Reshaping a minibinder for a staphylococcal YolD-like protein

The starting design is a helical minibinder of 64 residues, modelled against a YolD-like family protein from Staphylococcus.

Starting design: NNESAEERFLREVYEDLMREVGRLAREGKMRKARRLRRVAEEFKRTGNVLAATNKAHEVFMSPQ

Target: MIPEQYERINAFIENQNKITMPSLSDDQFNILNRRLIEKYTTHQLAMISYFRNGTIHSIAAYIKRIDTLKRYITISNENGSQTMKLKFAVLCYIE

Backbone model:
């Protein structure tokens, strides 16, 4: 198998594993909301699962901001040196 | 003050929604203002920030 064929096969396998954004049930959505507010207001480390590029990712982070107008959260590491914005629409669950 | 951090955050969200209701009314957009007020009142009962912001967005993006 030549290297270019191997790369095409691997890319095909990766695309077969991609999903669309899962719909949250009402219960899952309510739990997501309660956890979001809890972790934000208590300043606790959260495990945040979010959808990106066809897969679900997880990150341990602190929720530093909830922007209700633009509908995103800002998350960070412990000392705030690295930050990331996540739209509400990509949030799957928080624990 | 007897208000928890969570209660303060929820109150601030409600106040933001009602501020937007007032703005829409002053601009003469009374149907949108009324719809957004209903969103704010439902939020007051449920405390669900994600639901309220999604519903508010639907009001802002509507054609009327």
């Amino acid at each position: 198998m030549i290297p270019e064929q191997y790369e095409r096969i691997n890319a095909f396998i990766e695309n077969q594993n991609k999903i669309t954004m899962p719909s949250l049930s009402d219960d899952q959505f309510n739990i997501l909301n309660r956890r979001l507010i809890e972790k934000y207001t208590t300043h606790q480390l959260a495990m945040i699962s979010y959808f990106r590029n066809g897969t679900i990712h997880s990150i341990a982070a602190y929720i530093k901001r909830i922007d209700t107008l633009k509908r995103y959260i800002t998350i960070s590491n412990e000392n705030g040196s690295q930050t990331m914005k996540l739209k509400f629409a990509v949030l799957c669950y928080i624990e | 003050n007897n208000e928890s951090a969570e209660e303060r955050f929820l109150r601030e969200v409600y106040e933001d929604l009602m501020r937007e209701v007032g703005r829409l009314a002053r601009e003469g957009k009374m149907r949108k203002a009324r719809r957004l007020r209903r969103v704010a009142e439902e939020f007051k009962r449920t405390g669900n920030v994600l639901a309220a912001t999604n519903k508010a967005h639907e009001v802002f993006m509507s054609p009327q």

The binder meets the target with helix 1, helix 3 and the loop leading into helix 3. Helix 1 lies against the target's I37, Y40 and I66, and the loop hydrogen bonds to its N30 and N33. Helix 3 reaches from the target's helical F29, L32 and L36 across to its F88, T68 and R71. All structures and outcomes described here are computed predictions, plausible but untested by experiment.

Each step changes the baseline, meaning the best design so far.

Step 1. Problem: The binder's L50, in helix 3, nestles among the target's F29, L32, N33, L36 and F88, with a backbone hydrogen bond to N33. What does L50V do? Solution: Predicted binding is greatly reduced. The model cannot place the binder reliably, perhaps because valine is too short to fill this largely hydrophobic patch.

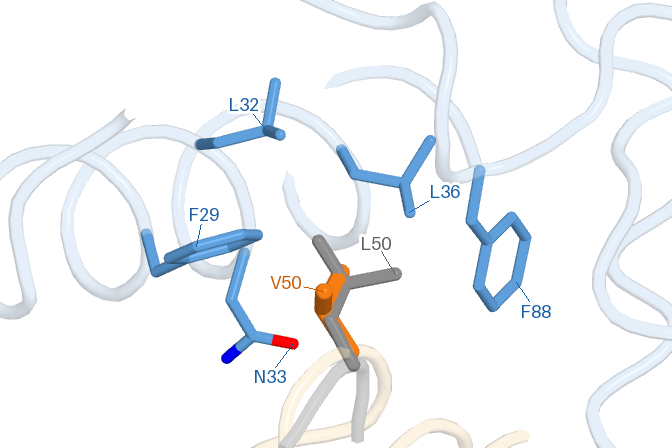
L50V, with the old side chain in gray, the new one in orange and the target's F29, L32, N33, L36 and F88 in blue. Only one of the repeated predictions is pictured each time, with dashes for its possible hydrogen bonds; the description keeps to bonds found in a majority of the models.

Step 2. Problem: How does L50Q fare among the same target residues? Solution: It is a far poorer predicted binder, with no dependable placement. Glutamine has the length, but burying its polar amide here is probably costly.

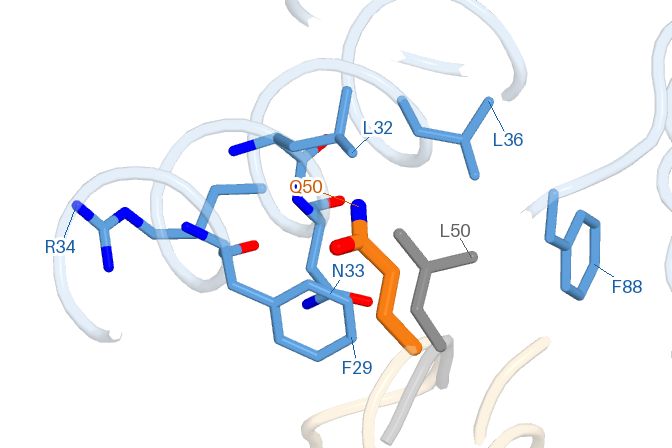
L50Q, laid onto the earlier design's pose, with the target's F29, L32, N33, R34, L36 and F88.

Step 3. Problem: T53, in the binder's helix 3, rests against the target's T68, R71 and F88. What follows from T53N? Solution: Predicted affinity decreases sharply. The binding mode becomes uncertain, and asparagine may need more room than these neighbours leave.

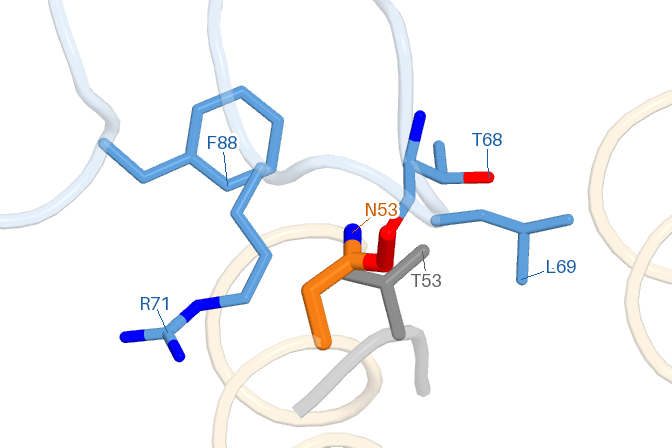
T53N beside the target's T68, L69, R71 and F88.

Step 4. Problem: F9, in the binder's helix 1, contacts the target's I37, Y40 and I66. What happens with F9V? Solution: The change is expected to hurt badly. No clear arrangement emerges, which suggests that valine cannot cover the surface the aromatic ring spans.

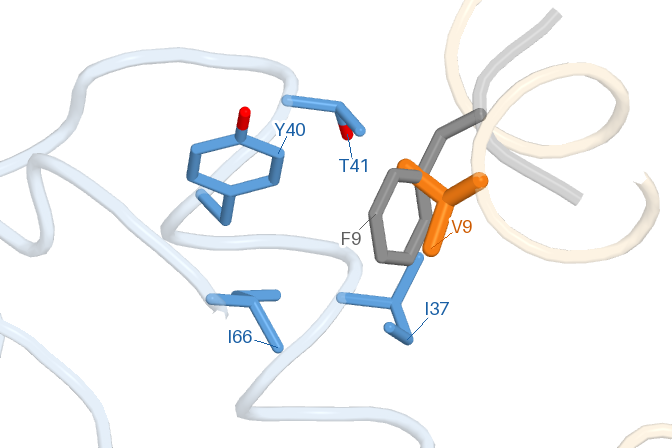
F9V with the target's I37, Y40, T41 and I66.

Step 5. Problem: The binder's loop residue G47 hydrogen bonds through its backbone to the target's N33. What is the effect of G47N? Solution: Predicted binding is essentially unchanged, and the baseline keeps glycine. Asparagine makes the same bond, presumably because a backbone contact needs no particular side chain.

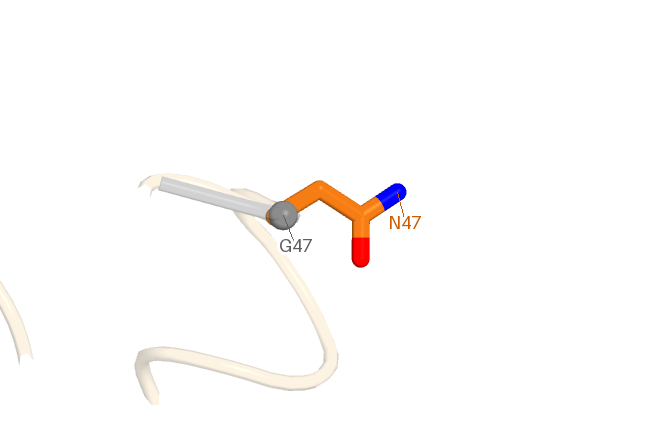
G47N, with no target residue close enough to be drawn.

Step 6. Problem: What if T53E puts an acid where the binder's threonine meets the target's T68, R71 and F88? Solution: By the model, the design is much less likely to bind, and its position is unresolved. Glutamate could in principle pair with R71, but its bulk, or its charge near F88, may outweigh that attraction.

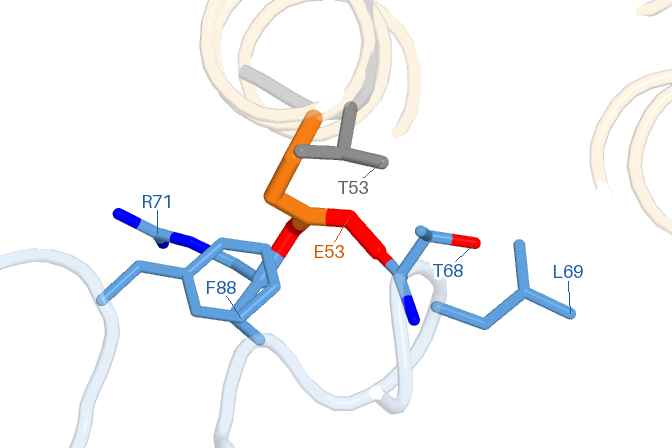
T53E with the target's T68, L69, R71 and F88.

Step 7. Problem: V13, in the binder's helix 1, only grazes the target's T68. How does V13H compare? Solution: Predicted binding is greatly reduced. The model finds no trustworthy fit, so the cause is unclear, though a larger, polar ring may crowd this spot.

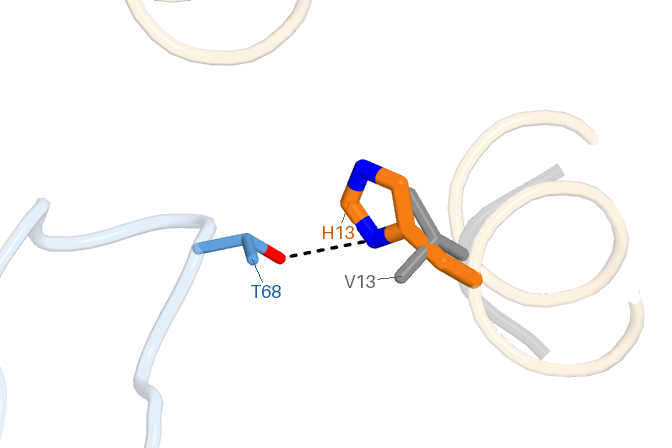
V13H near the target's T68.

Step 8. Problem: L10, also in the binder's helix 1, brushes the target's I37. What does L10Y bring? Solution: It gives a poorer predicted binder. Tyrosine makes fuller contact with I37, so the contacts do not explain the loss.

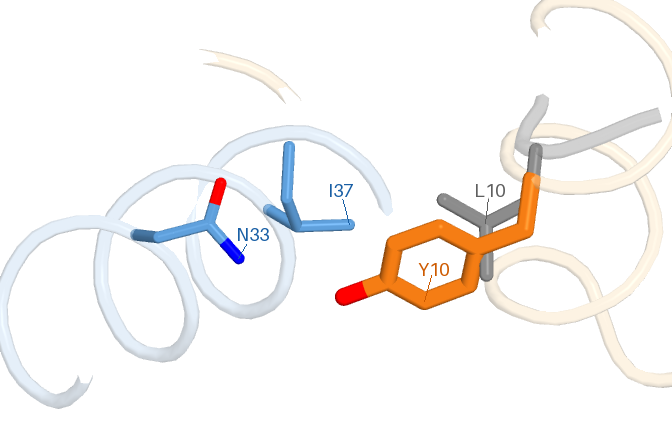
L10Y with the target's N33 and I37.

Step 9. Problem: E6, early in the binder's helix 1, leans on the target's I37. What comes of E6W? Solution: Predicted affinity decreases steeply, and the binder has no settled position. Although I37 is hydrophobic, a rigid indole may not fit where flexible glutamate does.

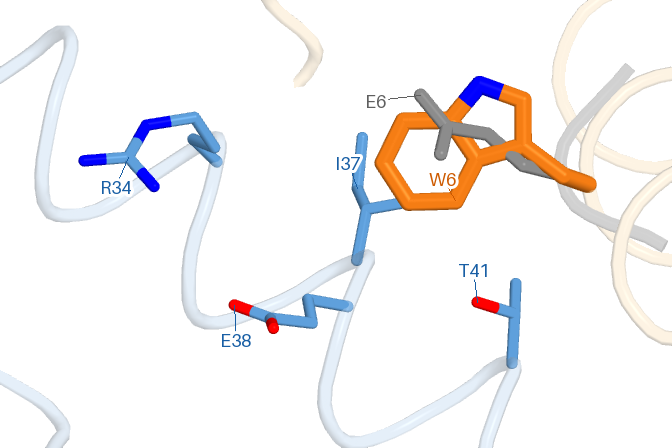
E6W with the target's R34, I37, E38 and T41.

Step 10. Problem: The binder's loop residue N48 hydrogen bonds to the target's N30 and lies against its N33. How does N48T fare? Solution: It is expected to hurt greatly. The complex is no longer predicted with confidence, possibly because threonine's hydroxyl cannot reach as far as the amide does.

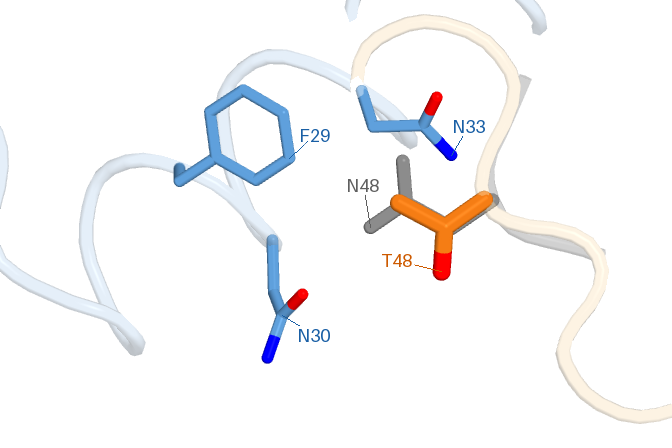
N48T with the target's F29, N30 and N33.

Step 11. Problem: H57, in the binder's helix 3, rests on the target's R71 and hydrogen bonds to it. What does H57Y do? Solution: Predicted binding is reduced. Tyrosine still touches R71, but without the hydrogen bond. The binder's G47 also loses its bond to the target's N33, and its A51 loses contact with the target's F29, so the larger ring may shift the whole binder.

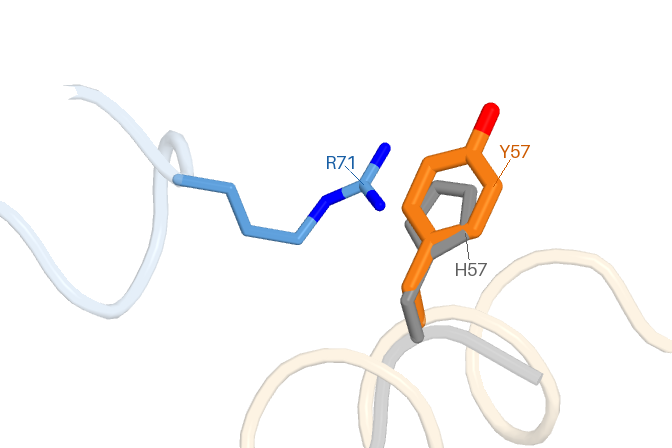
H57Y beside the target's R71.

Step 12. Problem: What happens when L50H replaces the binder's leucine with a ring among the target's F29, L32, N33, L36 and F88? Solution: The result is a far poorer predicted binder. Its placement is unreliable, and histidine is probably too polar or too differently shaped for this patch.

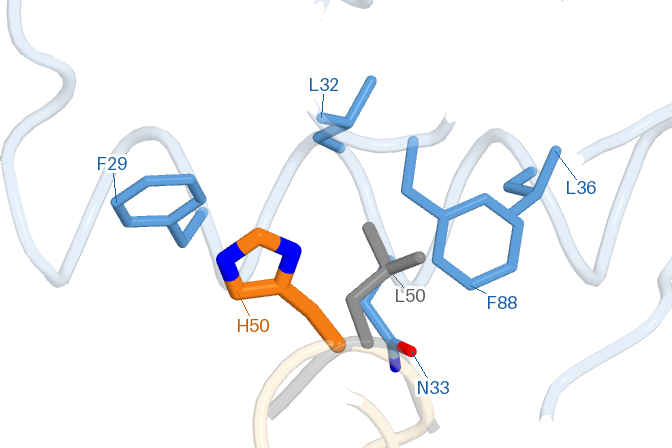
L50H with the target's F29, L32, N33, L36 and F88.

Step 13. Problem: What does G47R do at the binder's loop glycine, whose backbone bonds to the target's N33? Solution: Predicted binding is improved, and G47R joins the baseline. Arginine only skims the target's N33 and I37, and the backbone bond is not evident in this prediction. These contacts leave the gain unexplained.

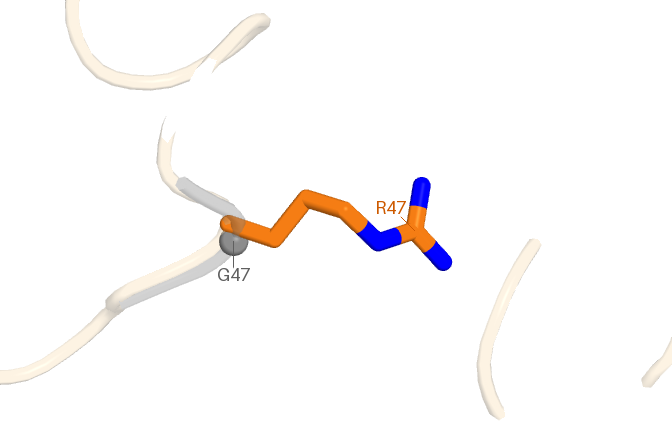
G47R, with no target residue near enough to be drawn.

Step 14. Problem: F43, in the binder's helix 2, makes no consistent contact with the target. What follows from F43L? Solution: Predicted affinity decreases greatly. Leucine has no consistent target contact either, but the binder's V49 loses touch with the target's I37. The phenylalanine may support the fold that presents V49.

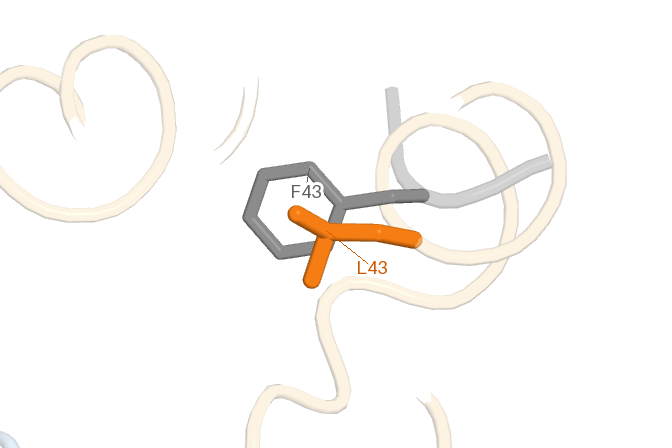
F43L, with no target residue within drawing range.

Step 15. Problem: With R47 now next to it, the binder's N48 still bonds to the target's N30 and touches its N33. How does N48T fare here? Solution: By the model, the design is again much less likely to bind. It has no reliable placement, which suggests that the amide matters with either neighbour.

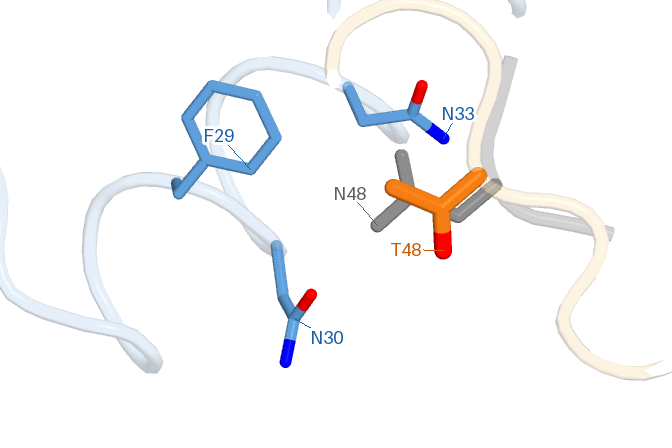
N48T with the target's F29, N30 and N33.

Step 16. Problem: What if T53G removes the binder side chain that meets the target's T68, R71 and F88? Solution: Predicted affinity increases greatly, and T53G joins G47R in the baseline. Glycine hardly contacts those residues, and the binder's L50 loses its backbone bond to the target's N33. However, the binder's V49 now meets the target's T68, and its F60 meets the target's L69. Glycine usually destabilizes a helix, but here it probably lets helix 3 settle closer, which also fits the losses with the larger asparagine and glutamate.

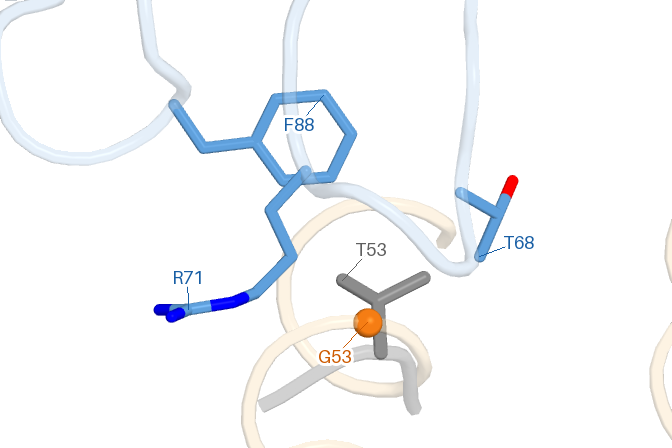
T53G with the target's T68, R71 and F88.

Step 17. Problem: In this baseline, the binder's R47 makes a backbone hydrogen bond to the target's N33. What does R47N do? Solution: Predicted binding is about the same, and arginine stays. Asparagine preserves the bond, so the side chain seems to matter little in this setting.

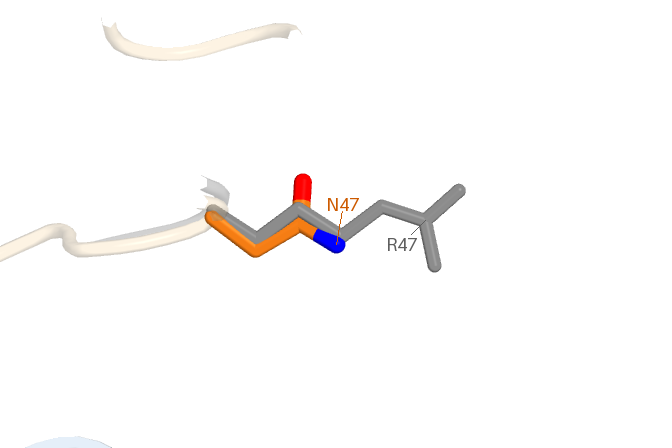
R47N, with no target residue close enough to be shown.

The best design carries G47R and T53G. It is a far better predicted binder than the start, and its interface is modelled with confidence.

Final design: NNESAEERFLREVYEDLMREVGRLAREGKMRKARRLRRVAEEFKRTRNVLAAGNKAHEVFMSPQ

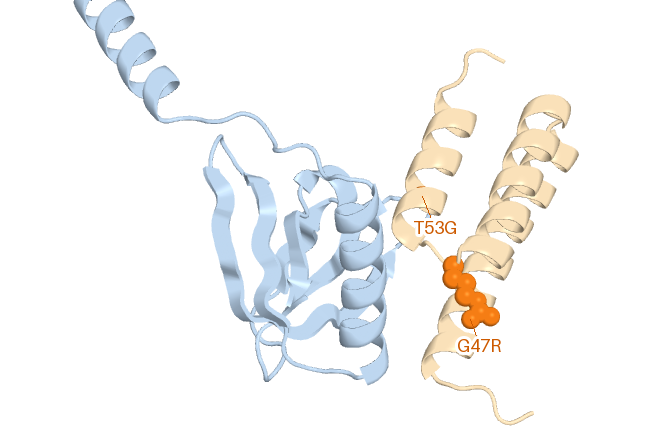
The final complex, with the target in pale blue, the binder in pale orange and the changes G47R and T53G marked by orange spheres.

The predictions favor a binder with two hydrophobic anchors: leucine at 50 against the target's F29, L32, L36 and F88, and phenylalanine at 9 against its I37, Y40 and I66. Polar side chains flank them, with asparagine at 48 bonding to the target's N30 and histidine at 57 to its R71. The binder's backbone at 47 and 49 holds the target's N33. Position 47 is tolerant: arginine does better than glycine, though asparagine does about as well once G53 is present.

The largest predicted gain comes from leaving room at 53. With glycine there, the binder's V13 and V49 lie against the target's T68, and its E20 and F60 against the target's L69. The predictions argue against larger polar residues at 53, shortening either anchor, polar side chains at 50, threonine at 48 and bulkier rings at 6, 10, 13 or 57. They also favor keeping the binder's F43, which may support the interface from behind.